# Side-chain replacements in a minibinder against anthranilate synthase

Target, bacterial anthranilate synthase: MKRVVLLDNQDSFTHNLAEAIRRAGAGVHVLRNSAPADVVIARAEADQGVLVLSPGPGRPESAGCLFDVVRRAKGRIGTLGICLGHQAILAEAGAPIVSAGEIVHGRASVIEHDGQGPFTGLQTPLRVGRYHSLAAHVVPTGYVVHARVGSIVMAVSHAAAKQIGLQFHPESILTPEGDRILRRAIEVLS

Starting minibinder: QEDEEYRRREFRWELEDEVEEVLKLTNSSRVRRVARRYQRMLKRDLSYRQLREMYEKLRKIYYQ

In silico complex, binder last:
Amino acid sequence: MKRVVLLDNQDSFTHNLAEAIRRAGAGVHVLRNSAPADVVIARAEADQGVLVLSPGPGRPESAGCLFDVVRRAKGRIGTLGICLGHQAILAEAGAPIVSAGEIVHGRASVIEHDGQGPFTGLQTPLRVGRYHSLAAHVVPTGYVVHARVGSIVMAVSHAAAKQIGLQFHPESILTPEGDRILRRAIEVLS
Amino acid sequence: QEDEEYRRREFRWELEDEVEEVLKLTNSSRVRRVARRYQRMLKRDLSYRQLREMYEKLRKIYYQ
Repeated sequence: MKRVVLLDNQDSFTHNLAEAIRRAGAGVHVLRNSAPADVVIARAEADQGVLVLSPGPGRPESAGCLFDVVRRAKGRIGTLGICLGHQAILAEAGAPIVSAGEIVHGRASVIEHDGQGPFTGLQTPLRVGRYHSLAAHVVPTGYVVHARVGSIVMAVSHAAAKQIGLQFHPESILTPEGDRILRRAIEVLS
Repeated sequence: QEDEEYRRREFRWELEDEVEEVLKLTNSSRVRRVARRYQRMLKRDLSYRQLREMYEKLRKIYYQ
């Protein structure tokens, strides 16, 4: 059984995300971002697991141990960032995290994707649920962009860093293919 | 306690938004009927467990 350590960044959807990861076939252990980064890293290493970084309020640089966890896991532990976690991955790598141009609160968007990484075997376009006011519009060297909405980077991966980021919420009702996207992402990062 | 209440309140608002968006997107009269019922129920003070059950039920019928 694949193992996931879910870093909870005070996310209102943490239970739904944990359930979605379980439906994708992985065991889940939840740690809050108030825990020290070394505890999170040690647990993920002990489980030989994938690290999932939850959504959450505020900016990625201010979310407890989140930034330190991203830095320490990079290239060592497969890491999936969702919304805030996606932003943390890109911010750590030097991308500006700025206004999305609007506040998106519980809306579906249609994305066209490249059929790679977390989208392997899925049709395009897909509908995805979004809850964010911040986004990346550019990515640092080495990151592959798999989907956008306008200028907003919606999905990325970096093979050497062992990272996947999703700006949208695969655990949302508004993301019908979310369980498959999570399963693909966890498989790629395992 | 305050963390749990914060999470419950935020989840309620988010579920309210998702129900509203489902109503805009669905072509199913069954889904619409259930989503409208949930929209009315969400005006009440529901427990986190009740909200989660509502989420899972709506998710299942919307994906059919």

All structures and binding outcomes described here were predicted by computation, and none was measured in an experiment.

## D3M+E10R+Y48I+R59K

The mutant D3M+E10R+Y48I+R59K ranked worse than the starting design, which remained the parent. In binder helix 1, M3 gave up the salt bridge to target R32, although binder E4 formed one instead, and R10 only grazed the surface. In helix 3, I48 no longer rested on target H15, while K59 reached target I173 but lost the salt bridge to target D179. These losses plausibly hurt, though no single replacement could be blamed.

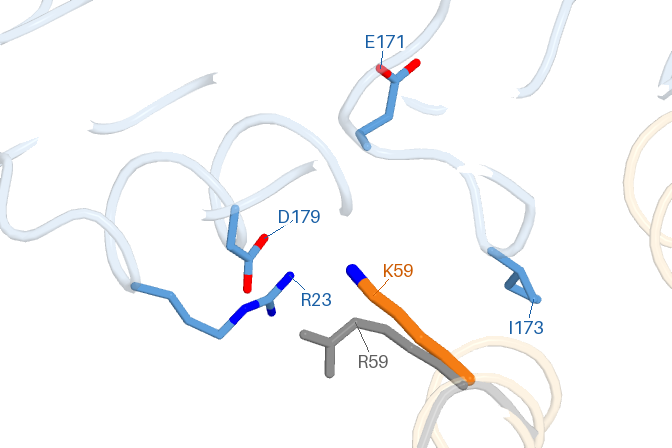
Binder R59K, with the old side chain in gray, the new one in orange, and target R23, E171, I173 and D179 in blue. The close-ups each come from a single predicted structure, whose polar contacts are dashed; the description keeps to bonds found in a majority of the models.

## Y55W+Y63L

Y55W+Y63L was predicted to be helpful and became the parent. Both helix 3 tyrosines had hydrogen-bonded to the backbone of the target loop around I173. W55 kept the packing against target N16 and I173 and added S172, while L63 retained only target P176. Nonpolar fit may have mattered more here than those hydrogen bonds, but the replacements were not tested separately.

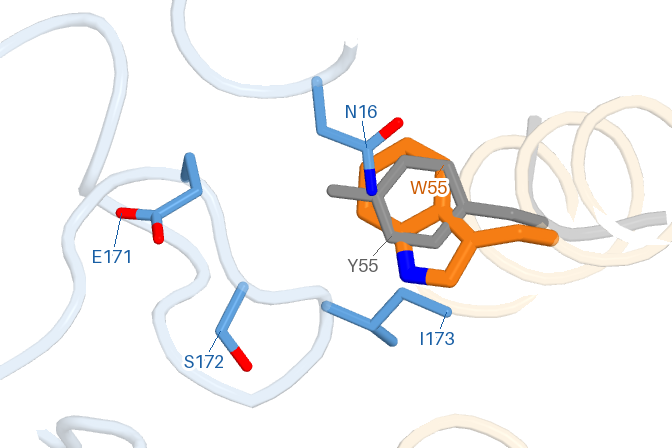
Binder Y55W beside target N16, E171, S172 and I173.

## Y6M+E21R

Y6M+E21R, both in helix 1, ranked far worse and was dropped. The mutant could not be placed reliably on the target, so its contacts were unknown. In the parent, Y6 had only brushed the surface, whereas E21 lay against target R107 and L174 and hydrogen-bonded to the backbone of A108. Repulsion between the new arginine and target R107 was one possible cause.

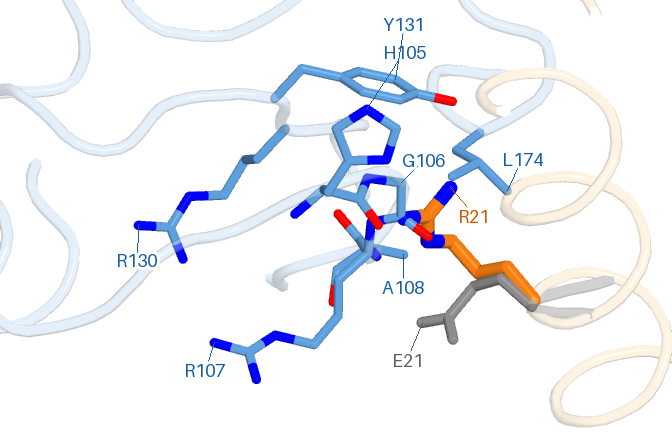
Binder E21R laid onto the parent's pose, with target H105, G106, R107, A108, R130, Y131 and L174.

## E14K

The charge reversal E14K was computed to be strongly favorable and was carried forward. Like the glutamate, this helix 1 lysine hydrogen-bonded to target S12, lay against F13, H105 and Y131, and kept a backbone hydrogen bond with Y131. It also formed a salt bridge with target D11. The likely advantage was a positive tip near that aspartate, on a stem that still suited the aromatic surroundings.

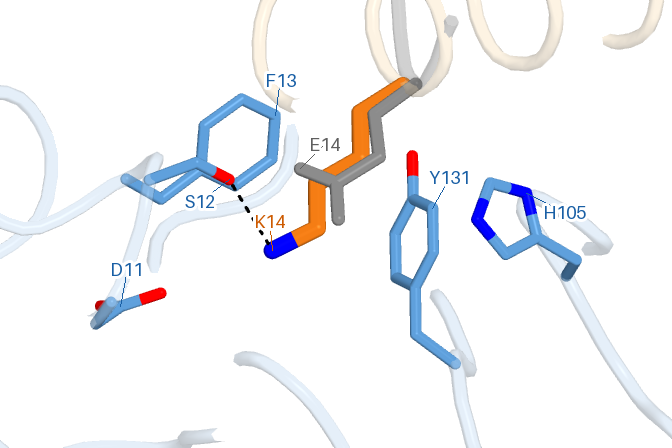
Binder E14K among target D11, S12, F13, H105 and Y131.

## K14F+E20D+E21W+R59G

With K14F+E20D+E21W+R59G, the design ranked far worse, and the parent stayed. No dependable model of the complex emerged. Phenylalanine, tryptophan and glycine could not reproduce the parent's salt bridges from K14, E21 and R59 to target D11, R107 and D179, respectively, while binder E20 had made no lasting contact. Losing charge pairs on both helices was a reasonable explanation, and glycine may also have loosened helix 3.

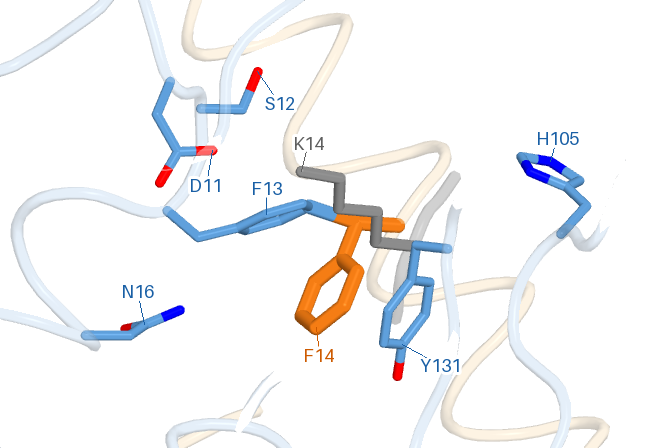
Binder K14F with target D11, S12, F13, N16, H105 and Y131.

## E18H

On its own, E18H was predicted to be harmful and was not kept. This helix 1 glutamate had sat against target F13, Y131 and L174, hydrogen-bonding to Y131 and S172. Histidine preserved the packing and the S172 bond but lost the one to Y131. Binder K14 also lost its backbone bond with that tyrosine, and a new bond to it from binder D17 apparently did not compensate. A carboxylate seemed better suited to bridging the target's hydroxyls.

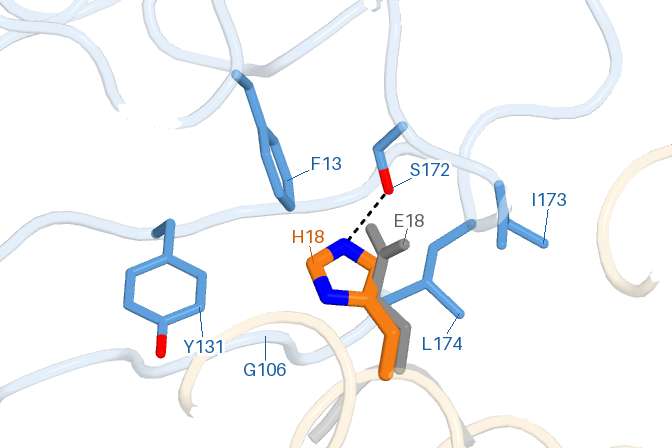
Binder E18H near target F13, G106, Y131, S172, I173 and L174.

## R12K+W13R+D17A+R52Y

R12K+W13R+D17A+R52Y ranked better and became the parent. Where binder W13 had skimmed target H105, R13 packed against it and made a backbone hydrogen bond. A17 lost the aspartate's hydrogen bond but stayed against target H105 and G106. On helix 3, Y52 exchanged a hydrogen bond to target H15 for packing across both H15 and N16. Binder position 12 made no persistent contact either way. The gain could not be assigned to any one replacement.

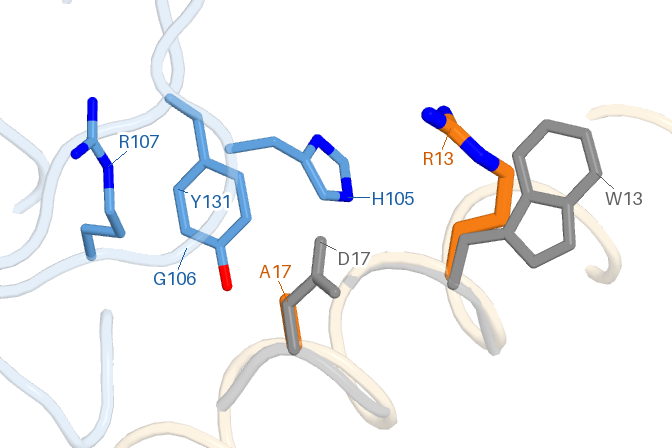
Binder D17A and W13R beside target H105, G106, R107 and Y131.

## R13Y+A17I+V22I+Y52L

The combination R13Y+A17I+V22I+Y52L was computed to be unfavorable and was set aside. I17 reached target Y131 and I22 settled against target I173, but Y13 largely let go of target H105, and L52 lost target N16. The backbone bond between binder K14 and target Y131 also disappeared. Extra bulk on helix 1 may have disturbed its seating, although the losses could have arisen in several ways.

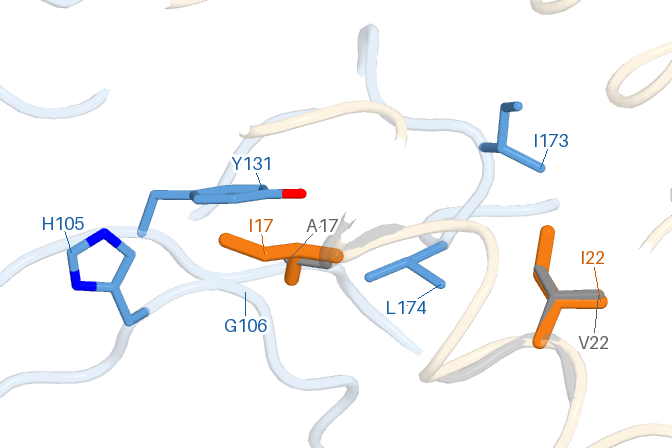
Binder A17I and V22I with target H105, G106, Y131, I173 and L174.

## R13Q+V22Y

R13Q+V22Y ranked far worse than the parent and was discarded. Q13 kept only a glancing contact with target H105, and Y22, like the valine, hardly met the target. Binder A17 and L58 lost their packing against target G106 and I173, respectively. These modest changes did not explain so large a drop, though tyrosine may have been too big for its place on helix 1.

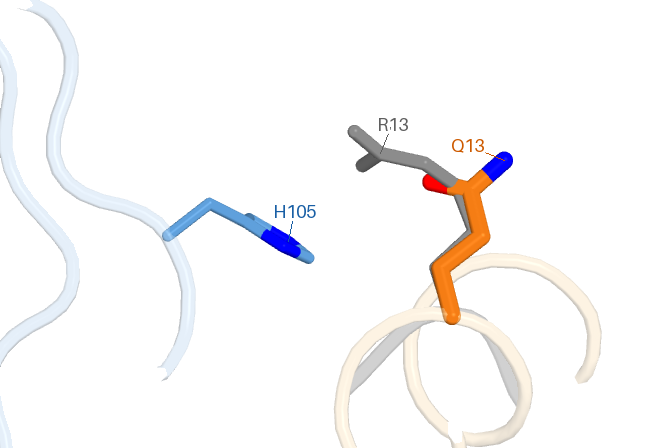
Binder R13Q next to target H105.

## R13H+E18W

The pair R13H+E18W was predicted to be very harmful, leaving the parent in place. W18 found new packing against target G106 and I173 but lacked the glutamate's hydrogen bonds to Y131 and S172. H13 came away from target H105, and binder K14 again lost its backbone bond with target Y131. As with E18H, a ring seemed a poor substitute for the carboxylate, though here the effect was not isolated.

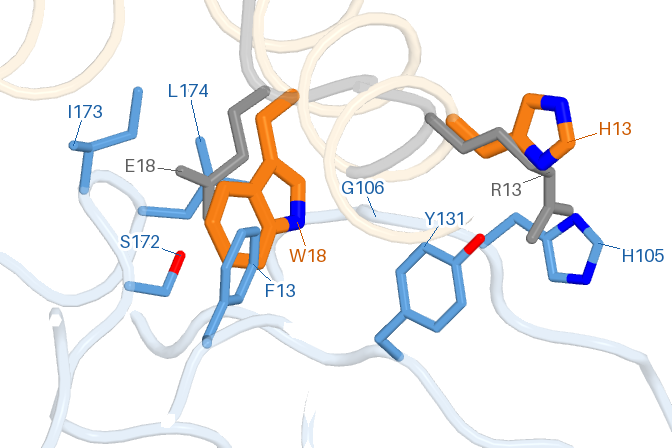
Binder E18W and R13H among target F13, H105, G106, Y131, S172, I173 and L174.

## R7K

R7K was predicted to be harmless but brought no gain, so the parent kept R7. Early in helix 1, lysine maintained the salt bridge to target D8 and packed along Q10, D11 and S12. It lost the arginine's hydrogen bonds to target T14 and the D11 backbone, but also escaped the nearby positive charge of target R32. These effects may have cancelled.

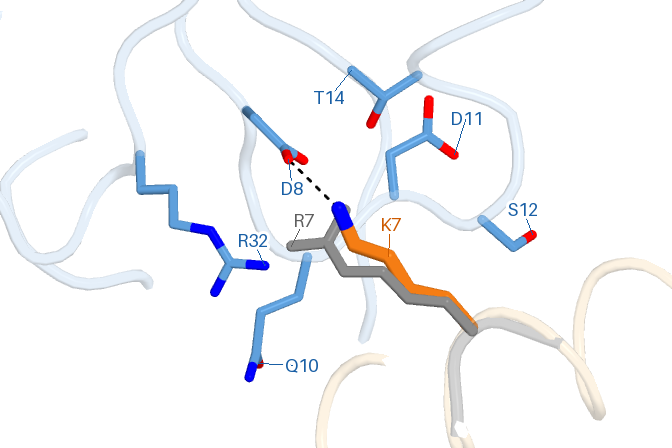
Binder R7K with target D8, Q10, D11, S12, T14 and R32.

## Y6R+R13G

Y6R+R13G ranked about level with the parent and was not adopted. R6 hydrogen-bonded to the backbone of target Q10, a residue the tyrosine had only grazed. G13 surrendered most of the contact with target H105, and binder F11 left target N16. Either the new bond offset these losses, or binder R13 contributed less than its contacts suggested.

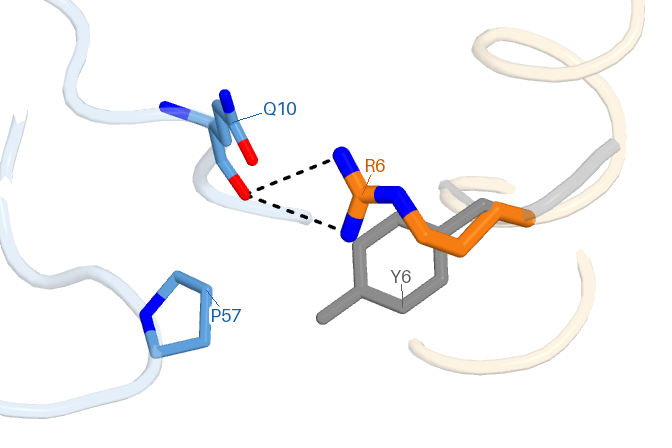
Binder Y6R near target Q10 and P57.

## E18M+E21W

E18M+E21W was computed to be strongly unfavorable, and both glutamates stayed. M18 fitted among target F13, Y131, I173 and L174 without the hydrogen bonds to Y131 and S172. W21 kept similar packing, but its hydrogen bond moved from the target backbone at A108 to G106. Binder K14 lost both its salt bridge to target D11 and its backbone bond with Y131. Hydrophobic contact apparently could not replace the polar network along helix 1.

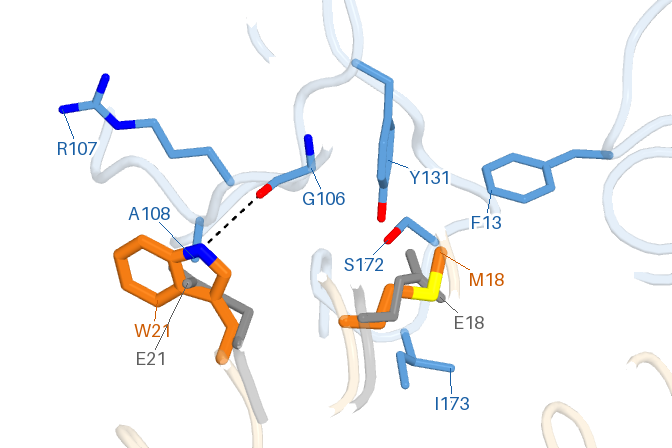
Binder E18M and E21W beside target F13, G106, R107, A108, Y131, S172 and I173.

## R13K+L58I

The mutant R13K+L58I was computed to be roughly neutral and was not retained. K13 made only slight contact with target H105. On helix 3, I58 and Y62 drew away from target I173, while binder E18 and V22 closed in on it. Packing around that isoleucine seemed able to redistribute at little cost.

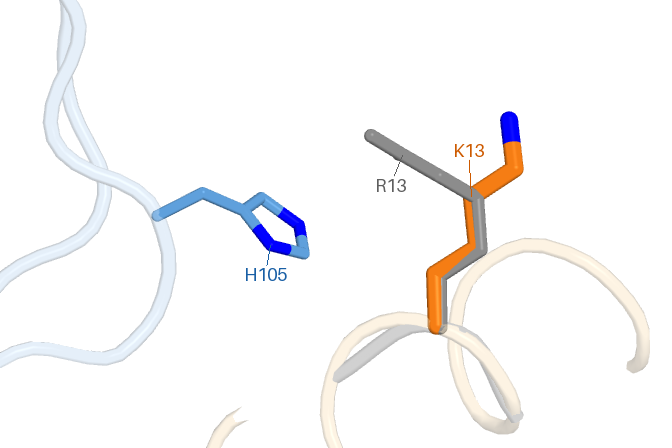
Binder R13K next to target H105.

## A35G+Y48S

A35G+Y48S ranked about the same, and the parent was unchanged. Binder position 35, in helix 2, had no stable target contact before or after. Y48 had only brushed target H15 and N16, so serine presumably had little to lose. Some helix 1 contacts, including the backbone bond between binder R13 and target H105, disappeared without evident penalty.

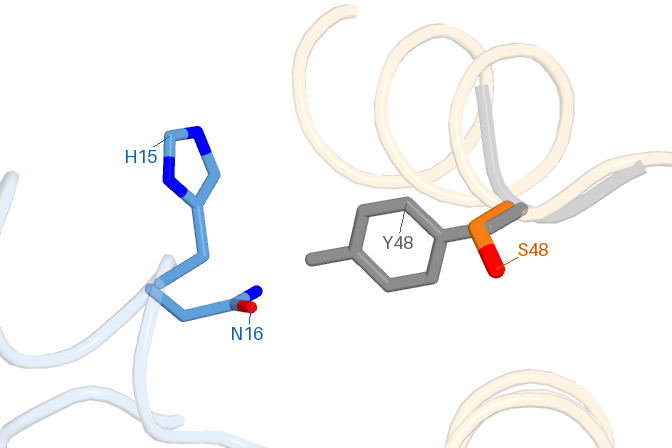
Binder Y48S near target H15 and N16.

## The final design: R12K+W13R+E14K+D17A+R52Y+Y55W+Y63L

The best design combined Y55W+Y63L, E14K and R12K+W13R+D17A+R52Y. It ranked far better than the start, and its interface was predicted with confidence.

Final sequence: QEDEEYRRREFKRKLEAEVEEVLKLTNSSRVRRVARRYQRMLKRDLSYRQLYEMWEKLRKIYLQ

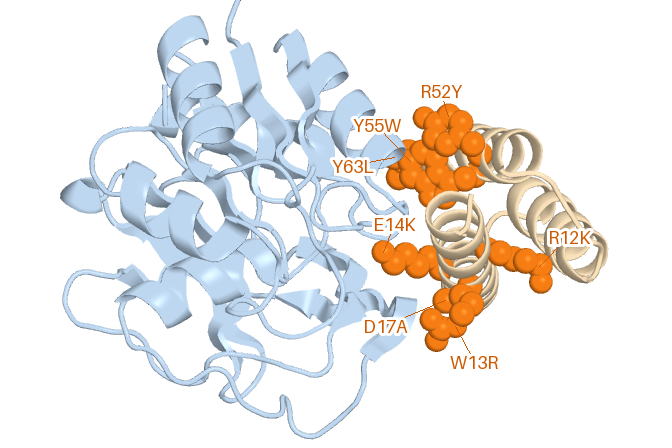
The final complex, with the target in pale blue, the binder in pale orange and side chains that differ from the start as orange spheres.

On binder helix 1, the predictions favored long side chains that both packed and made specific polar contacts. The clearest evidence concerned lysine at 14, paired with target D11, and glutamate at 18, bridging target Y131 and S172. Glutamate at 21, beside target R107, also seemed preferred, although it was never replaced alone. Either arginine or lysine served at binder position 7, opposite target D8, while position 13 tolerated glycine or lysine in the combinations tried.

On helix 3, the favored design placed aromatic Y52 and W55 over target H15 and N16, gathered W55, L58 and Y62 around target I173, and set L63 against target P176. Binder R59 and D3 supplied salt bridges to target D179 and R32, respectively, though their individual worth remained untested.

The predictions argued against trading the charges at binder positions 14, 18 and 21 for aromatic or nonpolar groups and, less certainly, against a positive charge at 21 or added bulk at 22. They favored nonpolar packing from helix 3 alongside an intact polar network on helix 1.